Side-chain substitutions in an antibody Fv against a DUF317 protein

The target is a DUF317 domain-containing protein from Halobacteria: MAVHNSREEGDRVGTLPGVVPFSLEYSTRLSWELGSRSVQDEEATLLGTWTHEGRKWRVSLFAVTSETALIRVRTPVGRERFYGAIRSELDSALQELESTPLWHRLE

The starting Fv, with VH and VL each numbered sequentially: VH: QVQLVQSGAEVKKPGASVKVSCKASGYTFTDHSIHWVRQAPGQGLEWMGYISPYFGSEKYNEKFRGKATMTSDTSASTAYMELSSLRSDDTAVYYCARFGDGKPYLGYWGQGTTVTVSS VL: DIVMTQSPSTLSASVGDRVTITCKASQDILKYLAWYQQKPGKAPKLLISDASKLQSGVPSRFSGSGSGTEFTLTISSLQPDDFATYFCQQYYSYPATFGQGTKLEIK

In silico complex, binder last:
């Protein structure tokens, strides 16, 4: 069962920030180096980038392989966090980002 | 004090278009999206979509995709909604609105603009 | 789309009466529900957010309750100024959707 983030809860260490409107059942926090390389090697396909109105968070969703996904979260202070996840969770995450008020698609 | 002031009533013939304006004041215009809501005579409220002035991006209720075009002019702190190919069933009051601070309910509303489409 | 269904469509009541308006959502929307009041010829006015949070300047005779799929707006002692149409609205997911409205007529 997927864990649904509360839109009013604060951030938790080791999980997606609380402002992000979806949760990941199976995920791992990646080092910045691994996450950046995965995006730069162009083996990852960008599905979209969204930002939160007024809070300056950004979330990008990437398909990496048929089984693996990568989520990039940019914090308001500009730090980037990378999460590896199961590819099948991307459809739900995409749907939540598109349907959640206060989140705007950039690309 | 947040204020949204809309352009005046419009009477149009079928097939024409109309552009409703919504001038915002009392806050930083680019910090918030402007939403549009329709109310046909004697009917309920329908959310039509929004324009984000900061990002220049829109989101439409699929019911109004192709009918409505939402834009903004940041230098004038004004959002616009254009309705194309008007039909008699486009007769309605059109409101602009803004979310409350940090919350996705419509906390601030314009006074409404009546658009009447008749032969 | 989440369908919001209000009942009753029209309610006639006397000054001093306690009235209750209900709103049902076609799926779980947690507490992401607002109530608006609209007087003839005027824009809607936000009364209650998050199902039960009374907005500043709204008389304390108004209250809201509920979560999930069933919500109520209560006016504990009806006043002449309360003649209006009331709408519920979910803001859980786009598209935002409203109930069809309840016209409150004062006898």
């Amino acid at each position: 069962m997927a864990v649904h983030n509360s839109r009013e809860e604060g951030d938790r260490v080791g999980t997606l920030p609380g402002v992000v409107p979806f949760s990941l059942e199976y995920s791992t926090r990646l080092s910045w180096e691994l996450g950046s390389r995965s995006v730069q090697d162009e083996e990852a396909t960008l599905l979209g980038t969204w930002t939160h109105e007024g809070r300056k968070w950004r979330v990008s969703l990437f398909a990496v392989t048929s089984e693996t996904a990568l989520i990039r979260v940019r914090t308001p202070v500009g730090r980037e966090r990378f999460y590896g996840a199961i590819r099948s969770e991307l459809d739900s995450a995409l749907q939540e980002l598109e349907s959640t008020p206060l989140w705007h698609r950039l690309e | 004090q947040v204020q949204l002031v809309q352009s005046g009533a419009e009477v149009k013939k079928p097939g024409a278009s109309v552009k409703v304006s919504c001038k915002a004041s009392g806050y930083t215009f680019t910090d918030h999206s402007i939403h549009w809501v329709r109310q046909a005579p004697g009917q309920g409220l329908e959310w039509m979509g929004y324009i984000s002035p900061y990002f220049g991006s829109e989101k439409y209720n699929e019911k109004f995709r192709g009918k409505a075009t939402m834009t903004s002019d940041t230098s004038a702190s004004t959002a616009y909604m254009e309705l194309s190919s008007l039909r008699s069933d486009d007769t309605a009051v059109y409101y602009c609105a803004r979310f409350g601070d940090g919350k996705p309910y419509l906390g601030y509303w314009g006074q409404g603009t009546t658009v009447t489409v008749s032969s | 789309d989440i369908v919001m269904t209000q009942s009753p469509s029209t309610l006639s009541a006397s000054v001093g009466d306690r009235v209750t308006i209900t709103c049902k959502a076609s799926q779980d929307i947690l507490k992401y529900l607002a109530w608006y009041q609209q007087k003839p010829g005027k824009a809607p006015k936000l009364l209650i957010s998050d199902a039960s949070k009374l907005q500043s300047g709204v008389p304390s005779r108004f209250s809201g309750s509920g979560s999930g799929t069933e919500f109520t707006l209560t006016i504990s002692s009806l006043q002449p100024d309360d003649f209006a149409t009331y709408f519920c609205q979910q803001y859980y997911s786009y598209p935002a959707t409203f109930g069809q409205g309840t016209k409150l007529e004062i006898k």

All structures and binding outcomes here are computed predictions, with no experiment behind them.

The first mutant, VH S33->Y + VL Y92->F, falls far below the starting design in predicted binding. VH S33 lightly contacts target E53 and H104, and VL Y92 hydrogen-bonds through its backbone to target R7. The mutant cannot be placed reliably on the target. Phenylalanine keeps that backbone, so crowding by the new tyrosine is the likelier cause, though neither substitution is tested alone.

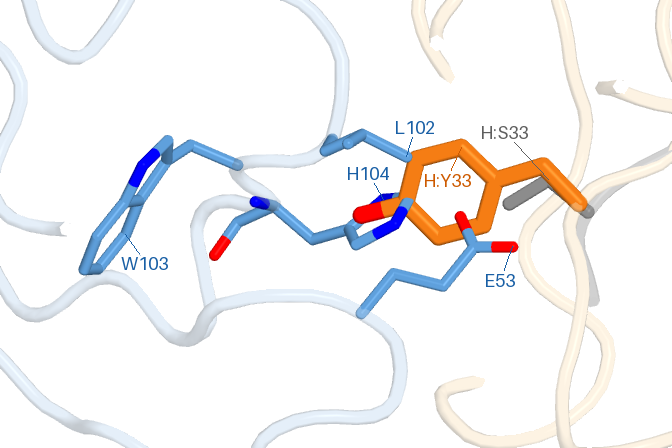
VH S33->Y overlaid on the parent's pose near target E53 and H104, with the old side chain gray, the new one orange and target residues blue. Each close-up shows one of several predicted models, with close polar atoms joined by dashes; the description keeps to bonds found in a majority of the models.

According to the model, VH P104->Q sharply decreases binding. In the parent, the best design so far, this CDR-H3 proline rests against target P101 and L102. With glutamine, no dependable complex emerges. A flexible, polar side chain probably suits this nonpolar patch poorly.

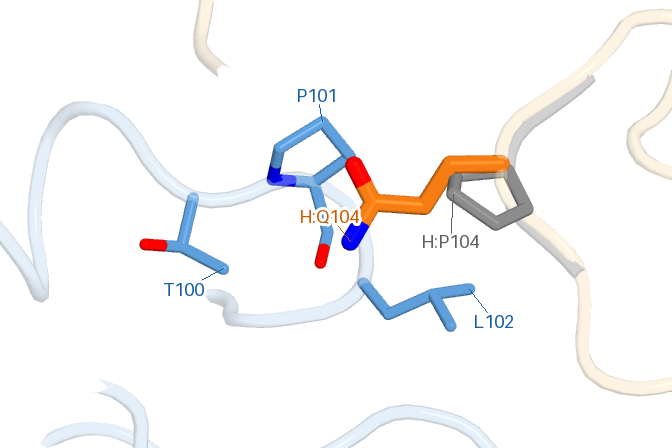
VH P104->Q overlaid on the parent's pose, with target T100, P101 and L102.

The predicted outcome for VL Y94->G, relative to the parent, is a large loss. The tyrosine lies along target S99, T100 and P101 and shares a backbone hydrogen bond with S99. The mutant's placement is uncertain. Glycine could still form that bond, but it removes the ring and may loosen CDR-L3.

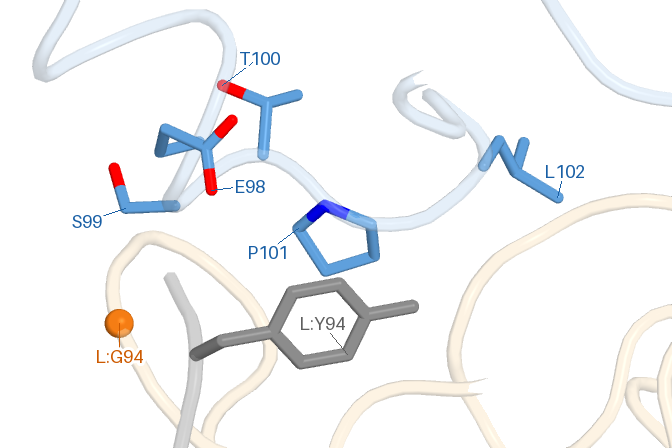
VL Y94->G overlaid on the parent's pose, with target E98 through L102.

The VH P104->T + VL Y92->D pair greatly reduces predicted affinity. It replaces the proline against target P101 and L102 and the tyrosine whose backbone bonds to target R7, leaving no reliable pose. Aspartate might pair with arginine, but any such benefit is insufficient. Losing the proline is again a plausible cause.

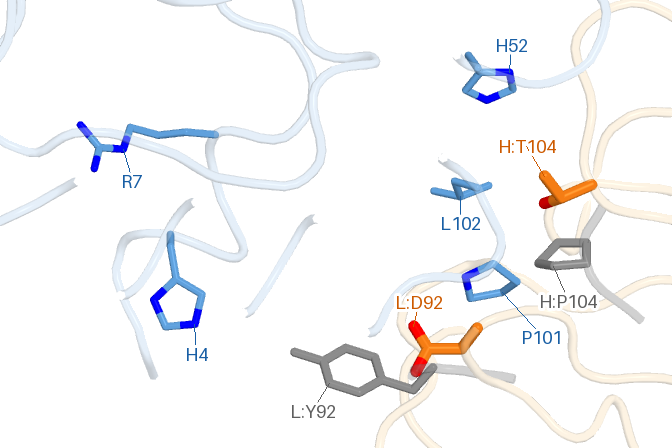
VL Y92->D and VH P104->T, with target R7, P101 and L102.

The VH F55->N + VL Y92->L mutant outperforms the parent in predicted binding and replaces it. VH F55 lies against target T51, H104 and L106, whereas asparagine keeps the L106 contact and hydrogen-bonds to the backbone of R105 and L106. A small amide is well suited to a strand's exposed backbone. Nearby, VH Y54 gains a hydrogen bond to target R58 and contact with L106, and VH S57 bonds to the target R105 backbone. VL L92 gives up the bond to target R7 and makes only glancing contacts. The contacts point to CDR-H2, but the two substitutions cannot be separated.

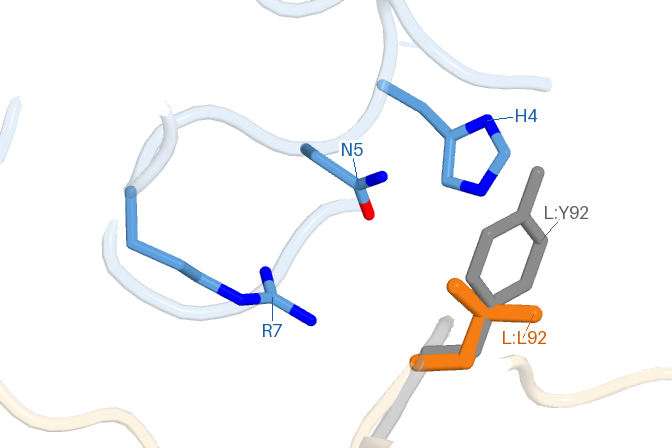
VL Y92->L, with target H4, N5 and R7.

In the model, VH N55->D + VL Y32->V greatly decreases binding. VL Y32 only grazes target R7 in this parent, while VH N55 bonds to the target's backbone. The mutant has no trustworthy pose. Aspartate lacks the amide's hydrogen-bond donor and could repel backbone carbonyls, although the valine may also contribute.

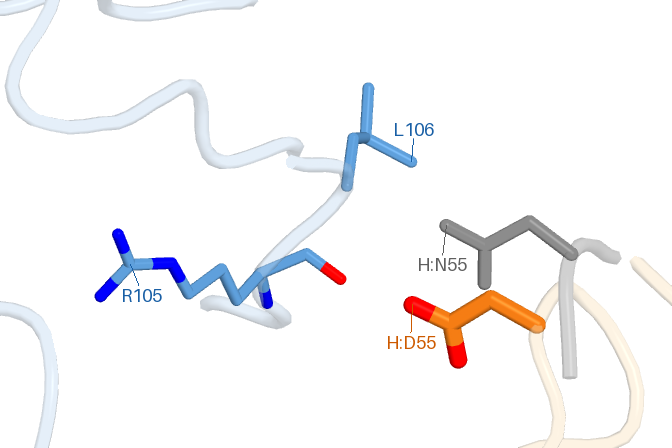
VH N55->D, with target R105 and L106.

For VH Y50->L + VL Y91->F, the computed outcome is a large loss. VL F91 sits more closely against target P101 than the tyrosine does, but VH L50 no longer holds contact with target H104. VH S57 loses its bond to target R105, and VH K59 loses its salt bridge and hydrogen bond to target E98. The VH Y50 ring may therefore help seat all of CDR-H2.

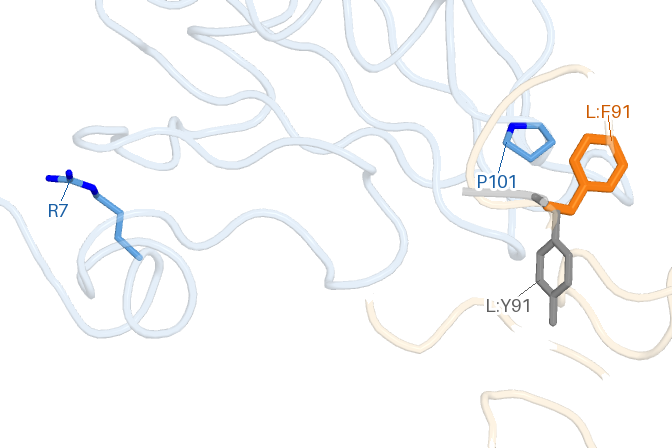
VL Y91->F, with target R7 and P101.

The VH H32->L substitution strongly reduces predicted affinity. Histidine hydrogen-bonds to target E53, which a leucine side chain cannot do, and the leucine merely brushes target H104. The Fv shifts, gaining VL contacts with target T100 and L102 but losing those of VH Y50, Y54 and S57 with target H104, R58 and R105, respectively. The polar contact appears to help keep VH in register.

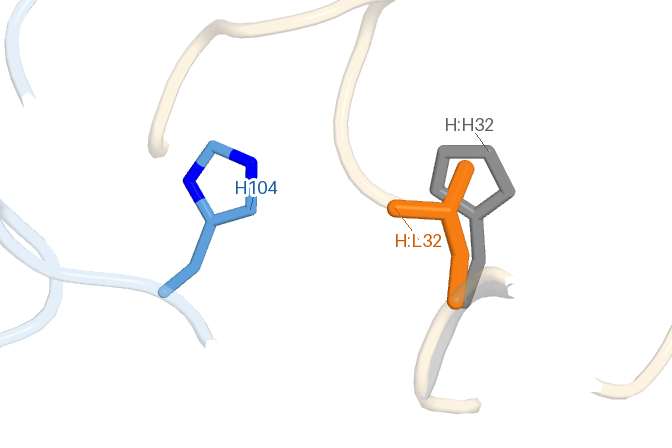
VH H32->L near target H104, with the parent overlaid on the new pose.

The VL S93->N mutant parallels the parent in predicted binding and is not kept. Serine sits against target S99, while asparagine only skims S99 and P101. That close contact seems to contribute little.

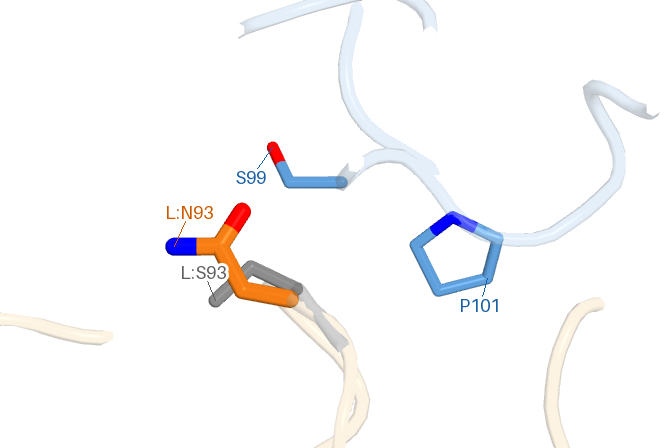
VL S93->N, with target S99 and P101.

According to the model, VH S52->T + VL Y91->R severely decreases binding. The original contacts are faint, VH S52 with target H104 and VL Y91 with target R7 and P101, yet the mutant finds no convincing placement. Arginine may be repelled by target R7, or threonine's extra methyl may disturb CDR-H2.

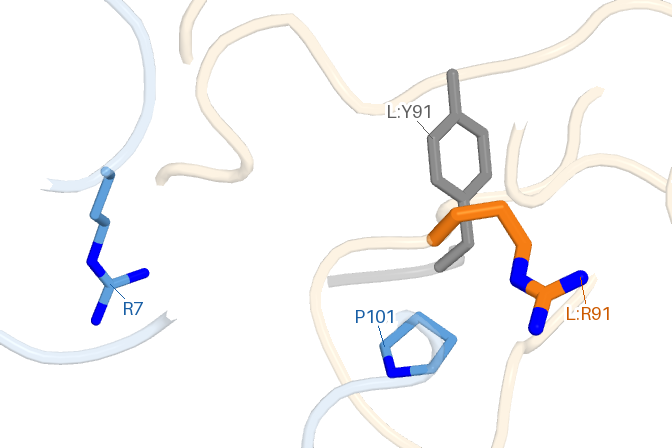
VL Y91->R, with target R7 and P101.

The predicted result of VL Y91->E + VL L92->Q is a large loss against the parent. Both original residues lightly touch target R7 and P101, and the mutant's position is unresolved. An opposite charge near target R7 is evidently not enough, perhaps because polar groups are costly to shield from water beside target P101.

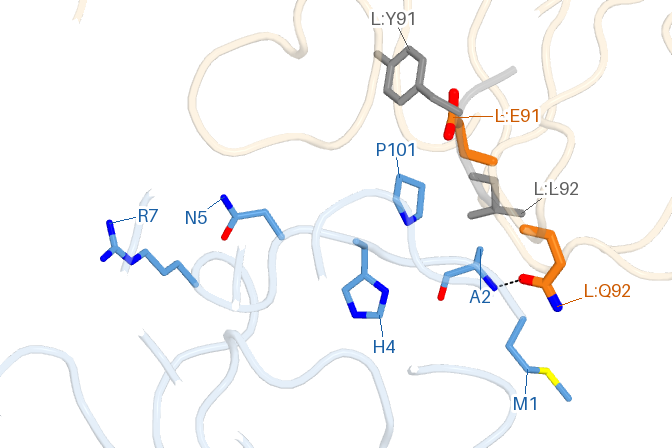
VL Y91->E and VL L92->Q, with target N5, R7 and P101.

The VL L30->N + VL Y91->A pair enhances predicted affinity, and this mutant becomes the parent. VL position 30 makes no lasting target contact before or after. Alanine keeps a faint contact with target P101 and drops the one with R7. These contacts do not explain the gain, and neither substitution can be credited alone.

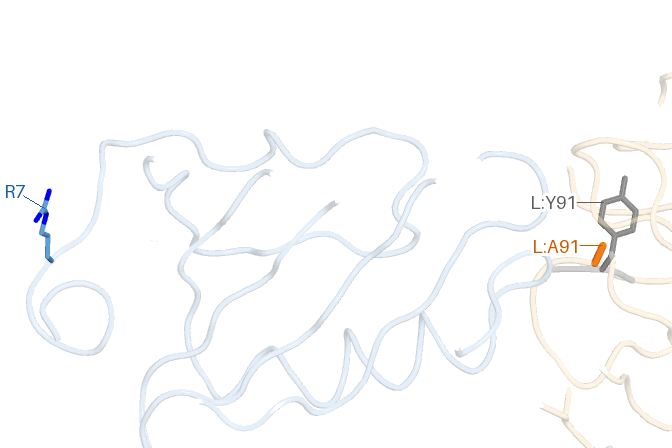
VL Y91->A, with target R7.

The VH S52->Y mutant outperforms the parent in modelled binding and is carried forward. In the current parent, serine contacts target H104 and hydrogen-bonds to it. Tyrosine gives up the bond but spans both target T51 and H104, while VH H32 loses its packing against target E53. Broader coverage of the strand surface by a ring probably outweighs those losses.

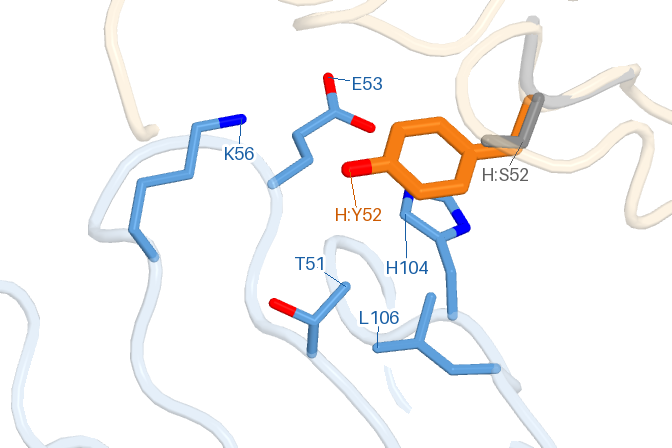
VH S52->Y near target T51, E53 and H104, with the parent overlaid on the new pose.

In the model, VL K53->T leaves binding essentially unchanged, and the parent stays. Neither residue at this CDR-L2 position has a persistent target contact. The bond from VH S57 to the target R105 backbone disappears, which suggests that it is dispensable by itself.

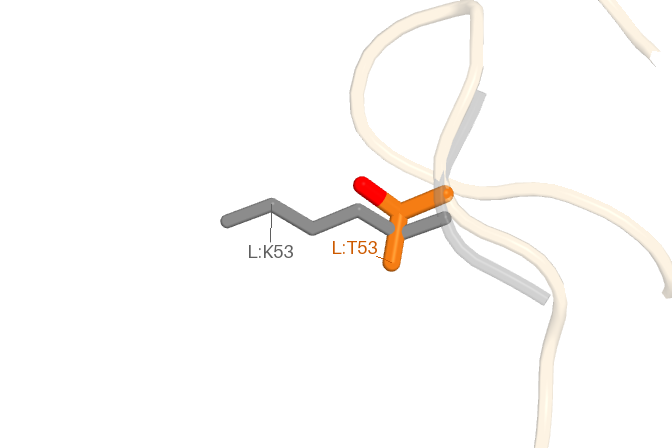
VL K53->T, with no target residue close enough to draw.

The computed outcome for VH Y52->K + VH N55->L is a large loss. The ring over target T51 and H104 is gone, and leucine touches target R105 without bonding to its backbone. Lysine does bond to the backbone of target L97, E98, T100 and W103, but in a different binding pose. New hydrogen bonds need not mean a better interface.

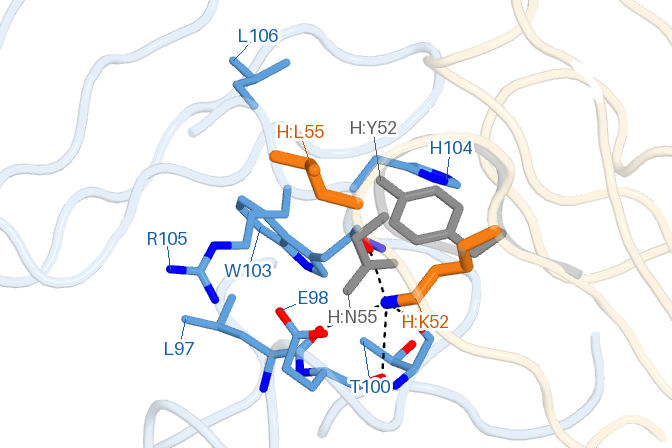
VH Y52->K and VH N55->L near target E98, W103, H104 and R105, with the parent overlaid on the new pose.

The VH K103->L substitution is neutral for predicted affinity and is not retained. Either side chain only grazes target L102, so the added hydrophobic surface probably goes unused. A new backbone hydrogen bond between VH D31 and target G54 brings no clear advantage.

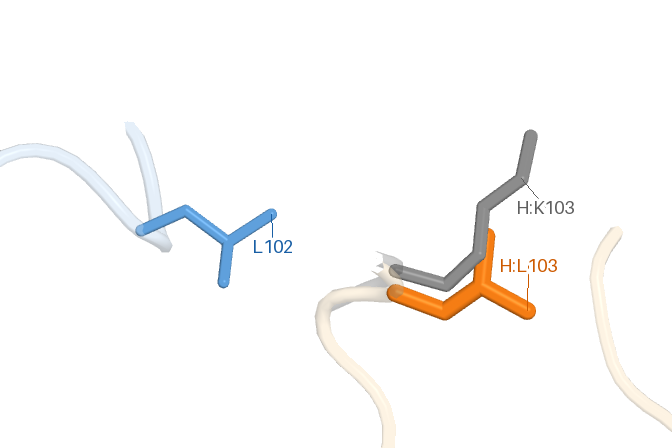
VH K103->L, with target L102.

The best design overall carries VH S52->Y + VH F55->N + VL L30->N + VL Y91->A + VL Y92->L. Its interface is confidently modelled, and its predicted binding is far better than the starting design's.

Its sequence is: VH: QVQLVQSGAEVKKPGASVKVSCKASGYTFTDHSIHWVRQAPGQGLEWMGYIYPYNGSEKYNEKFRGKATMTSDTSASTAYMELSSLRSDDTAVYYCARFGDGKPYLGYWGQGTTVTVSS VL: DIVMTQSPSTLSASVGDRVTITCKASQDINKYLAWYQQKPGKAPKLLISDASKLQSGVPSRFSGSGSGTEFTLTISSLQPDDFATYFCQQALSYPATFGQGTKLEIK

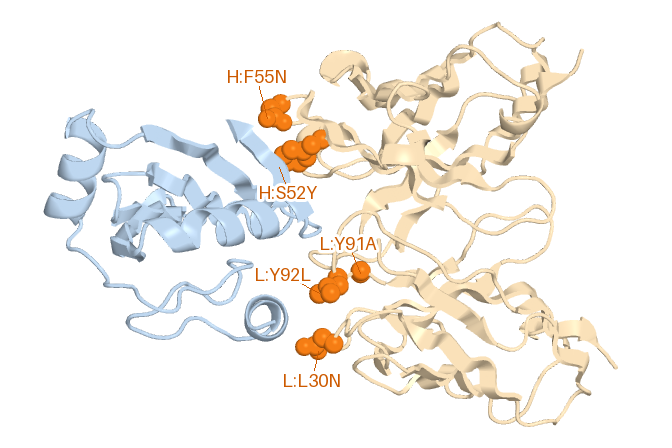
The final complex, with the target pale blue, the binder pale orange and side chains that differ from the start as orange spheres.

Against this target, the predictions favor a CDR-H2 that combines rings with small polar side chains. Tyrosines at VH 50, 52 and 54 cover target H104, T51 and L106, while VH N55 and S57 bond to the target R105 backbone. Around them, VH K59 and D31 form salt bridges with target E98 and K56, respectively, and VH S33 hydrogen-bonds to target E53. The target stretch from S99 to L102 calls for ring-shaped, largely nonpolar partners, supplied by VH F99, VH P104 and VL Y94.

The predictions disfavor glutamine at VH 104, glycine at VL 94 and leucine at VH 32. On the weaker evidence of paired substitutions, they favor alanine and leucine at VL 91 and 92, and argue against a charge at VL 91 or the loss of the VH Y50 ring or VH N55 amide. VL 53, VL 93 and VH 103 tolerate the substitutions tried, without benefit.